# Side-chain swaps in a minibinder against an RNA polymerase sigma factor

The target is an RNA polymerase sigma factor from Alphaproteobacteria.

Target sequence: MSDDILGHIPALRAYSRALCRSVPDADDLVQETLLRAIENAHRYRPGTNMRAWLFTIMRNRFLTNCQKSARERTGAADCASRVPQVKAGQEWHMQASELQAALRRMPRHYREAIVLVGALGETYLDASRILDCDIGTIKSRVNRARTMLRKVLQPAF

Starting binder: SNLLPWLLAAILILAQIPPDPKEPFKMGEEALEDSDVPEEFKEEFKQAVEDGDDDKAIEVLRRILSQ

In silico complex, binder last:
Amino acid sequence: MSDDILGHIPALRAYSRALCRSVPDADDLVQETLLRAIENAHRYRPGTNMRAWLFTIMRNRFLTNCQKSARERTGAADCASRVPQVKAGQEWHMQASELQAALRRMPRHYREAIVLVGALGETYLDASRILDCDIGTIKSRVNRARTMLRKVLQPAF
Amino acid sequence: SNLLPWLLAAILILAQIPPDPKEPFKMGEEALEDSDVPEEFKEEFKQAVEDGDDDKAIEVLRRILSQ
């Protein structure tokens, strides 16, 4: 059980970066998620998608953290944070920085949908369970997120 | 400080948008060449792209992203 959970750390890192705007906050969220998952391992149903179960735990912790932050301080900035900048000497570094910036500027609901489905390969059904919204909404968010990203690249493609 | 995971996520998303994944995969090859990703992943990705096996290329990128 614990070894199975730990095997998903890389995927948890990827999703945490879609939720959090800073790497330190994302790393803290991964650690918190692992602790919660180990504490609640008896609630996991063997034979089901463990990665989706872990993503659900992570998102619930993230939302709880946002709620606490809102009460203690104004506007956790809707998780909008500065995009890391890379000084690119090559054409692909410039395009990569623009893509990263587009993902970071994207409203969270669109970003988490496109990262789960597009980057991480979750099914629409599992994404709907993780995100607690219907499949039609997930499909619409994924489509909208793709449009946002294609606009960034239109001149380059 | 590591731009690569974000870039791979973006490439994975864009490779699945019509008309084709050629430009996103080209970015991936260049970024991986500049990275410290194990050579076996770089060669596996390059081979999948050369073979025109888009599904395999996506699978390899997802495995790298999960490192």
């Amino acid at each position: 059980m614990s070894d199975d959970i730990l095997g998903h750390i890389p995927a948890l890192r990827a999703y945490s970066r879609a939720l959090c705007r800073s790497v330190p906050d994302a790393d803290d969220l991964v650690q918190e998620t692992l602790l919660r998952a180990i504490e609640n391992a008896h609630r996991y149903r063997p034979g089901t998608n463990m990665r989706a179960w872990l993503f659900t735990i992570m998102r619930n912790r993230f939302l709880t953290n946002c709620q606490k932050s809102a009460r203690e301080r104004t506007g956790a900035a809707d998780c909008a944070s500065r995009v890391p900048q890379v000084k690119a000497g090559q054409e692909w570094h410039m395009q990569a920085s623009e893509l990263q910036a587009a993902l970071r500027r994207m409203p969270r609901h669109y970003r988490e949908a496109i990262v789960l489905v597009g980057a991480l390969g979750e099914t629409y059904l599992d994404a709907s369970r993780i995100l607690d919204c219907d499949i039609g909404t997930i499909k619409s968010r994924v489509n909208r997120a793709r449009t946002m990203l294609r606009k960034v690249l239109q001149p380059a493609f | 400080s590591n731009l690569l995971p974000w870039l791979l996520a973006a490439i994975l998303i864009l490779a699945q948008i019509p008309p084709d994944p050629k430009e996103p995969f080209k970015m991936g090859e260049e970024a991986l060449e500049d990275s410290d990703v194990p050579e076996e992943f770089k060669e596996e990705f390059k081979q999948a792209v050369e073979d025109g096996d888009d599904d395999k290329a996506i699978e390899v990128l997802r495995r790298i992203l999960s490192q």

All structures and binding outcomes here are computed predictions, not measurements.

## Proline 18 to methionine

Here's my read on proline 18 to methionine: a large gain in predicted affinity over the starting binder. In this binder loop, Pro18 makes a backbone hydrogen bond to target Arg150, whereas Met18 rests against target Phe157.

The whole binder also shifts. Its Ile13 and Ile17 pick up target Leu99 and Leu149, respectively, while its Leu7, Ala10 and Ile13 each give up a contact. A more flexible loop may let the first helix settle better on this nonpolar surface, so I wouldn't credit Phe157 alone. This mutant becomes the reference, the design that further swaps are made on and compared with.

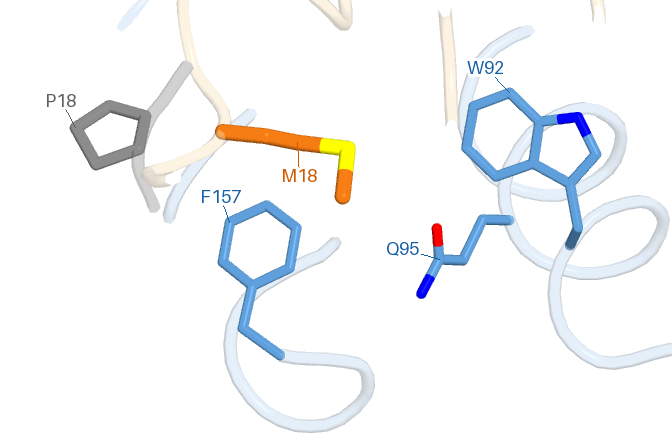
Proline 18 (gray) to methionine (orange), with the old binder laid onto the new pose and target Trp92, Gln95 and Phe157 in blue. The close-ups each come from a single predicted structure, whose polar contacts are dashed; the text goes by what most predictions agree on, which may be fewer bonds.

## Isoleucine 17 to phenylalanine

Swap isoleucine 17 to phenylalanine and what you get is a decline in predicted binding. Ile17, in the binder's first helix, lies against target Leu149 and Arg150. Phe17 keeps both and adds target Arg146, so the contacts alone don't explain the loss. Perhaps a flat ring fits here less comfortably than a branched aliphatic chain. Ile17 stays.

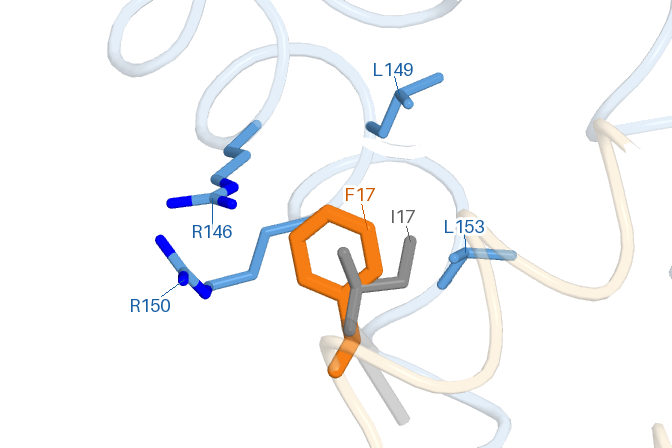
Isoleucine 17 to phenylalanine, beside target Arg146, Leu149, Arg150 and Leu153.

## Leucine 3 to glycine and arginine 62 to alanine

Judged against the reference, leucine 3 to glycine plus arginine 62 to alanine confers greatly diminished predicted binding. Binder Leu3, in a loop, only grazes target Arg17 and Val23, and Gly3 still brushes Arg17. Arg62, in the binder's fourth helix, hydrogen bonds to the backbone of target Gly118 and Ala119 and leans on Gly121. Ala62 holds no lasting contact.

New packing of binder Ala10 on target Leu99 and binder Ile13 on target Leu103 doesn't compensate. I suspect the missing hydrogen bonds, though this mutant can't separate the swaps. Neither is kept.

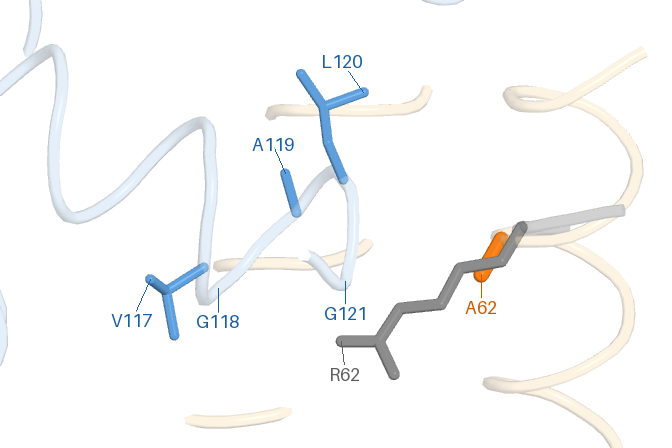
Arginine 62 to alanine, beside target Val117 through Gly121.

## Glutamate 23 to isoleucine

My read on glutamate 23 to isoleucine is a loss in predicted affinity. Glu23, in the binder's second helix, has no consistent partner on the target, and Ile23 only skims target Gln95. Elsewhere, binder Leu7 gains target Ala96, but binder Ile13 and Met18 lose target Leu99 and Phe157. Those indirect losses may matter, as may leaving a greasy side chain with little to bury against. Glu23 stays.

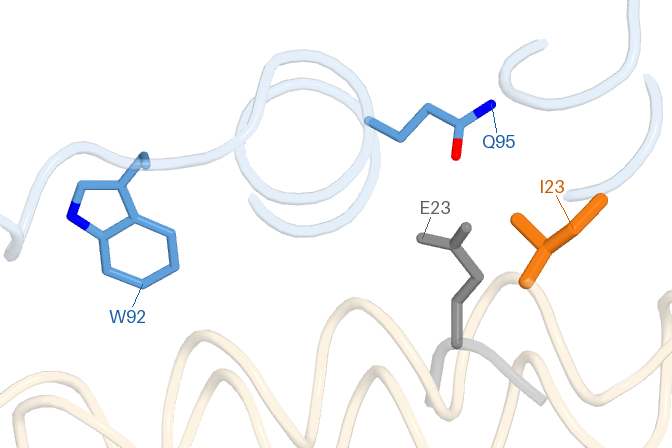
Glutamate 23 to isoleucine, with target Trp92 and Gln95.

## Asparagine 2 to glutamine and tryptophan 6 to serine

Introduce asparagine 2 to glutamine with tryptophan 6 to serine and you get a steep decline in modelled binding. Binder Asn2, in the opening loop, hydrogen bonds to target Arg13, and Gln2 loses that link. Trp6, in the binder's first helix, spreads across target Arg17, Ala18, Gln100 and Leu103, while Ser6 hardly reaches Arg17 and Gln100.

Other contacts rearrange, with binder Ile13 trading target Leu99 for Leu103. A small hydroxyl side chain probably can't replace the broad indole surface, although either swap could contribute. Both are dropped.

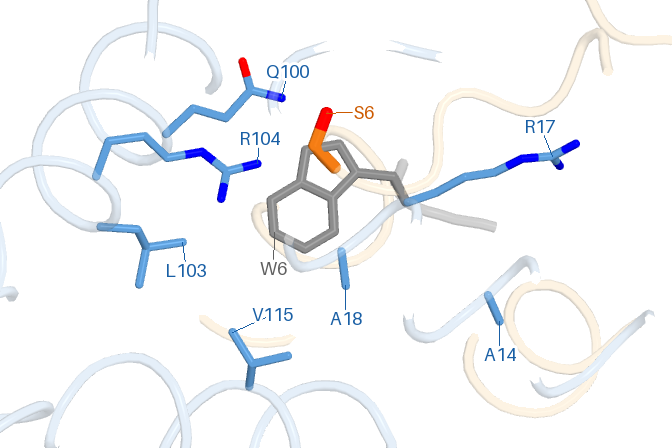
Tryptophan 6 to serine, among target residues including Arg17, Ala18, Gln100 and Leu103.

## Glutamine 67 to phenylalanine

Compared with the reference, glutamine 67 to phenylalanine confers weaker predicted binding. Gln67, the binder's last residue, lightly touches target Gly7 and Pro10. Phe67 instead makes a backbone hydrogen bond to target Arg17. That bond needs no aromatic ring, and the ring finds no steady packing partner, which may explain the loss. Gln67 stays.

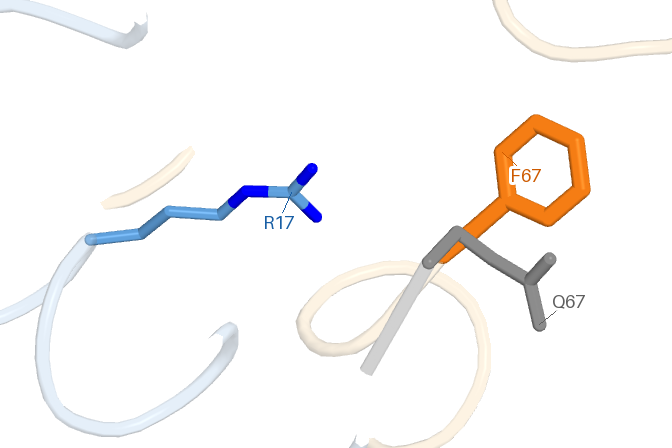
Glutamine 67 to phenylalanine near target Arg17, with the old binder laid onto the new pose.

## Leucine 14 to glutamate

Here's my read on leucine 14 to glutamate: a large loss in computed affinity. Leu14, in the binder's first helix, sits against target Leu99. With Glu14 the pose moves, and the side chain lies by target Leu153 and Phe157.

Some contacts form elsewhere, but binder Ile13 loses target Leu99 and Ala119, and binder Ile17 loses target Leu149. The likely problem is the cost of stripping water from a carboxylate to place it among nonpolar groups. Leu14 is retained.

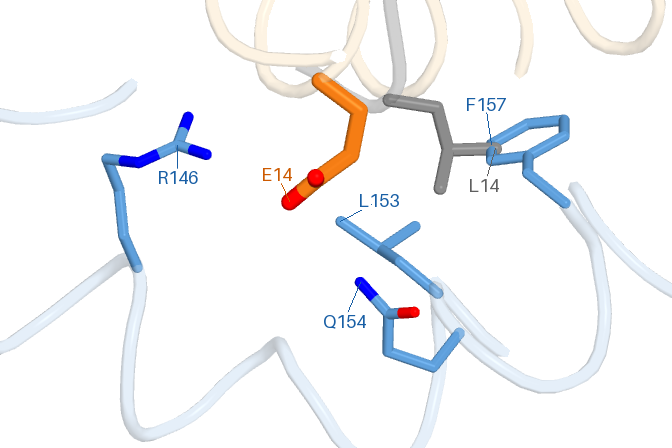
Leucine 14 to glutamate near target Arg146, Leu153, Gln154 and Phe157, with the old binder laid onto the new pose.

## Arginine 62 to lysine

Change arginine 62 to lysine and what you get is a sharp fall in predicted binding. The binder's hydrogen bonds to the backbone of target Gly118 and Ala119 dwindle to glancing contacts, and the packing against Gly121 goes.

Lysine keeps the positive charge, so charge alone appears insufficient. Arginine's flat guanidinium group offers several donors that can engage neighboring carbonyls together, a geometry that lysine's single amine probably can't match. Arg62 stays.

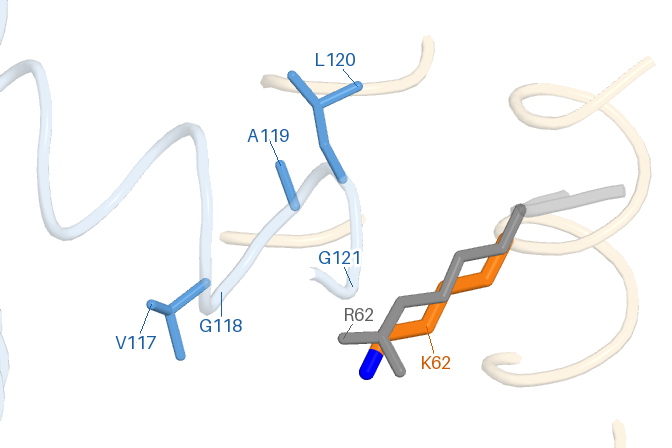
Arginine 62 to lysine, beside target Val117 through Gly121.

## Glutamate 23 to asparagine

Judged against the reference, glutamate 23 to asparagine confers no real change in predicted binding. Binder Asn23 just reaches target Gln95, where Glu23 has no stable contact, and binder Glu30 gains target Trp92. Since isoleucine makes the same faint contact and fares worse, this position seems to prefer a polar residue without needing a charge. The reference is unchanged.

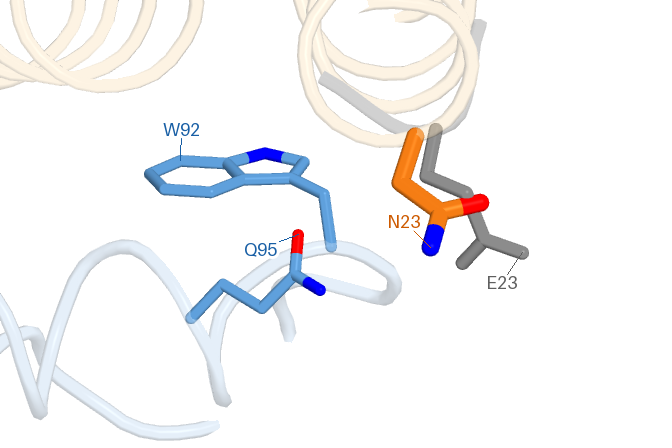
Glutamate 23 to asparagine, with target Trp92 and Gln95.

## Alanine 10 to proline

My read on alanine 10 to proline is a large loss in expected affinity. Binder Ala10 only brushes target Leu99, and Pro10 packs against it more fully. Meanwhile, target Leu103 passes from binder Trp6 to Ile13, and Trp6 picks up target Arg104.

The trouble is probably the backbone. Proline lacks the amide hydrogen a helix needs, and here it interrupts the first helix, which carries much of the binder's interface. The swap is discarded.

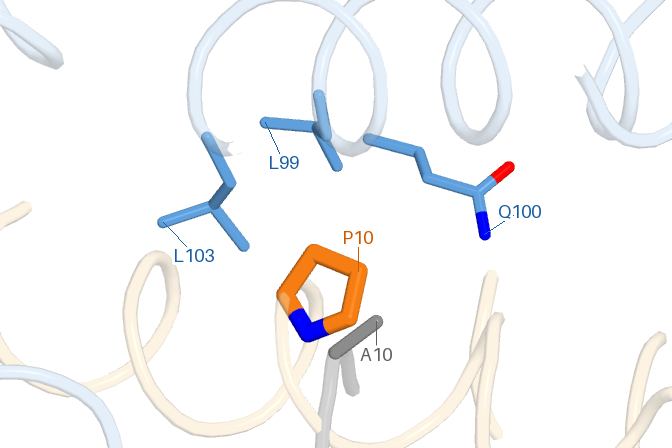
Alanine 10 to proline, facing target Leu99, Gln100 and Leu103.

## Arginine 62 to tyrosine

Swap arginine 62 to tyrosine and you get a major decline in predicted binding. The mutant can't be placed reliably on the target, so I can't say what Tyr62 touches. As with lysine, a reasonable inference is that the replacement can't reproduce arginine's hydrogen bonds to the backbone of target Gly118 and Ala119. The reference keeps Arg62.

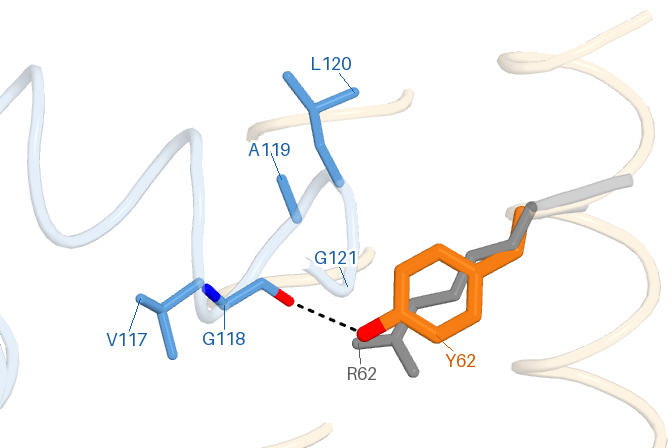
Arginine 62 to tyrosine, with target Val117 through Gly121.

## Leucine 3 to aspartate and leucine 12 to isoleucine

Set against the reference, leucine 3 to aspartate plus leucine 12 to isoleucine confers improved predicted binding. Where binder Leu3 merely skims target Arg17 and Val23, Asp3 forms a salt bridge with Arg17. In the binder's first helix, Ile12 rests on target Ala119 just as Leu12 does. Binder Ala10 and Glu30 gain target Gln100 and Trp92, respectively, while binder Met18 leaves target Phe157.

Pairing an acid with the target's arginine is the most visible explanation, but neither swap is tested alone. Both carry forward into the new reference.

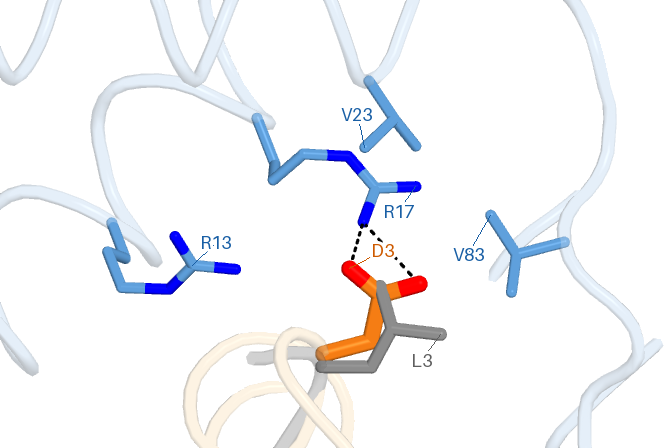
Leucine 3 to aspartate, near target Arg13, Arg17, Val23 and Val83.

## Tryptophan 6 to leucine

Here's my read on tryptophan 6 to leucine: a heavy loss in predicted affinity. In the current reference, binder Trp6 touches target Ala14, Arg17, Ala18, Gln100, Leu103 and Val115. Leu6 reaches only Leu103 and Arg104.

The pose changes too, with binder Pro5 leaving target Pro10 and Arg13, and binder Asp3 pairing with target Arg104. Being hydrophobic is apparently not enough, and the site seems to need a ring broad enough to span the target's helices. Trp6 stays.

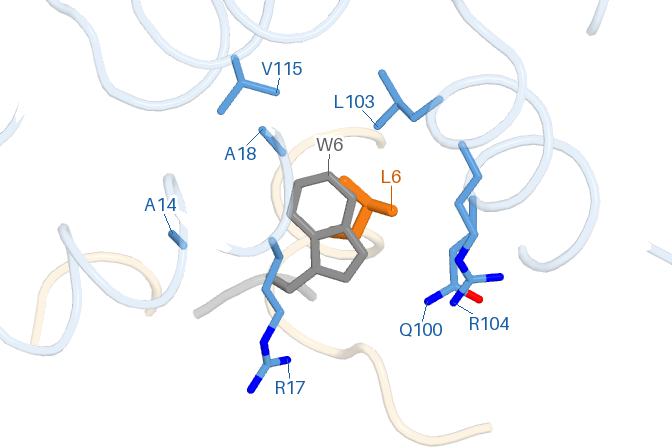
Tryptophan 6 to leucine, among target residues including Arg17, Leu103, Arg104 and Val115.

## Methionine 27 to valine

Introduce methionine 27 to valine and what you get is no appreciable shift in modelled binding. Met27, in the binder's second helix, lies against target Trp92. Val27 preserves that contact and adds target His93. Either nonpolar side chain seems adequate for this patch, and the reference keeps Met27.

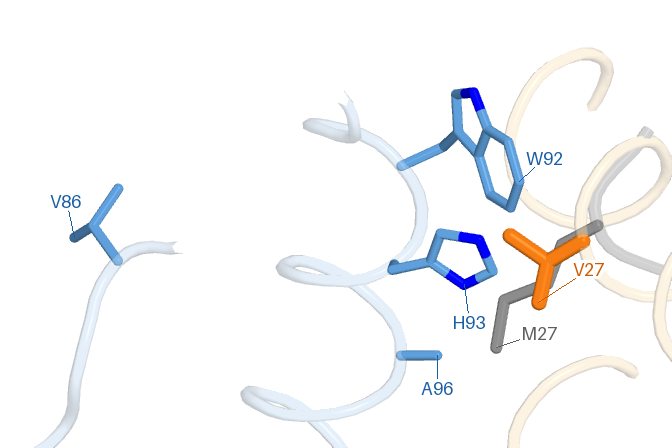
Methionine 27 to valine, near target Val86, Trp92, His93 and Ala96.

## Alanine 10 to leucine

Judged against the reference, alanine 10 to leucine confers stronger predicted binding. Binder Ala10 contacts target Gln100, while Leu10 covers both Leu99 and Gln100. Binder Trp6 also gains a hydrogen bond to Gln100, although binder Pro5 and Leu65 lose target Ala14 and Leu120.

Leucine plausibly fills spare room while preserving the helix, which would explain why it helps when proline, also reaching Leu99, hurts. This mutant becomes the reference.

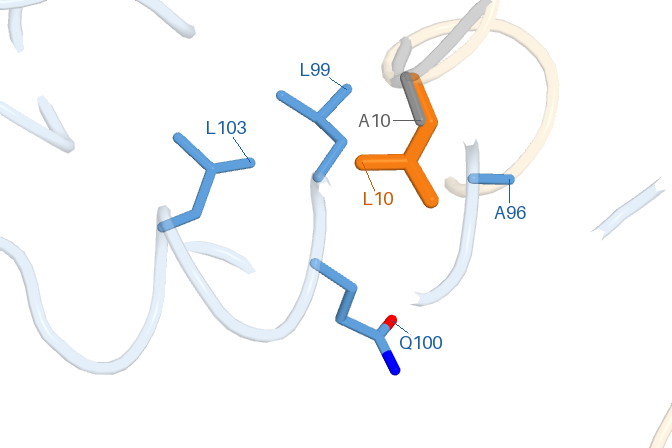
Alanine 10 to leucine, facing target Ala96, Leu99, Gln100 and Leu103.

## Tryptophan 6 to leucine and isoleucine 13 to alanine

My read on tryptophan 6 to leucine with isoleucine 13 to alanine is a large loss in predicted affinity. In the reference, binder Trp6 spans its broad site and hydrogen bonds to target Gln100, while binder Ile13 nestles against target Leu99, Ile114 and Ala119.

The mutant yields no trustworthy pose, so its contacts are unknown. Shrinking both residues probably hollows out the first helix's binding face. However, Leu6 is already very costly by itself, so Ala13's share is unclear. Neither swap is kept.

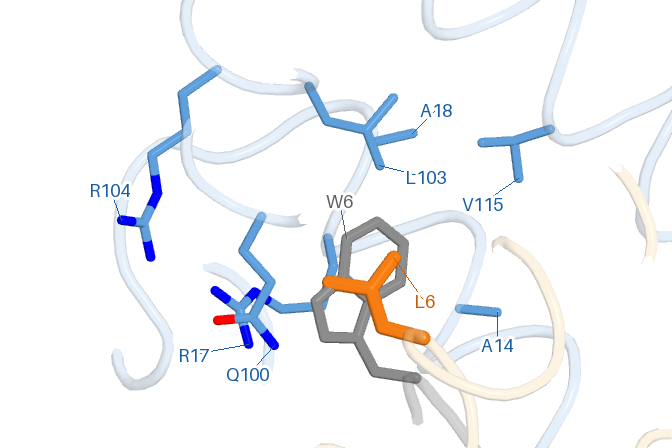
Tryptophan 6 to leucine in the double mutant, with target residues including Arg17, Gln100, Leu103 and Val115.

## The resulting design

The best design overall combines leucine 3 to aspartate, alanine 10 to leucine, leucine 12 to isoleucine and proline 18 to methionine. It is predicted to bind far better than the start, and its interface is modelled with confidence.

Final binder: SNDLPWLLALIIILAQIMPDPKEPFKMGEEALEDSDVPEEFKEEFKQAVEDGDDDKAIEVLRRILSQ

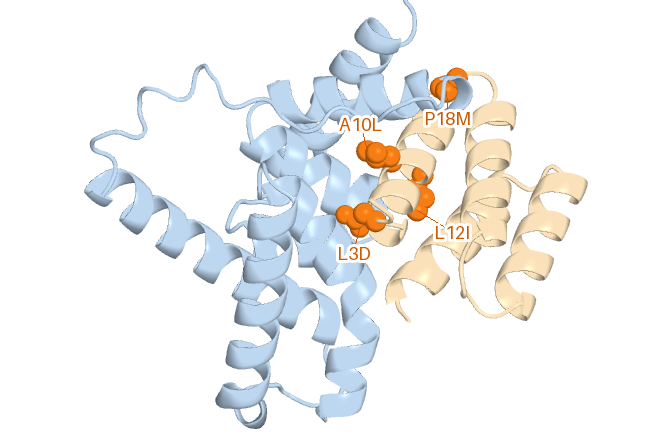
The whole final complex, with the target pale blue, the binder pale orange and side chains that differ from the start as orange spheres.

## What this target wants from a binder

The predictions favor an unbroken first helix with a bulky, nonpolar face. On the binder, that means tryptophan at 6, leucines at 10 and 14 against target Leu99, and isoleucine over phenylalanine at 17. Binder Ile12 and Ile13 cover target Ala119, and binder Gln16 hydrogen bonds to the backbone of target Gly118, though none of these three is varied alone.

Outside that helix, the predictions strongly favor arginine at binder position 62, engaging the backbone of target Gly118 and Ala119. They also prefer methionine to proline at 18, even though its partner changes from target Phe157 to Gln95 in the final design. An acid at 3, opposite target Arg17, looks useful, but it arrives together with Ile12. Binder position 23 accepts glutamate or asparagine, and 27 accepts methionine or valine.

For predicted binding, avoid shrinking binder Trp6, replacing Arg62 even with lysine, putting proline at 10 or placing an acid at 14. Also avoid greasy side chains where they find little to pack against, as at 23 and 67.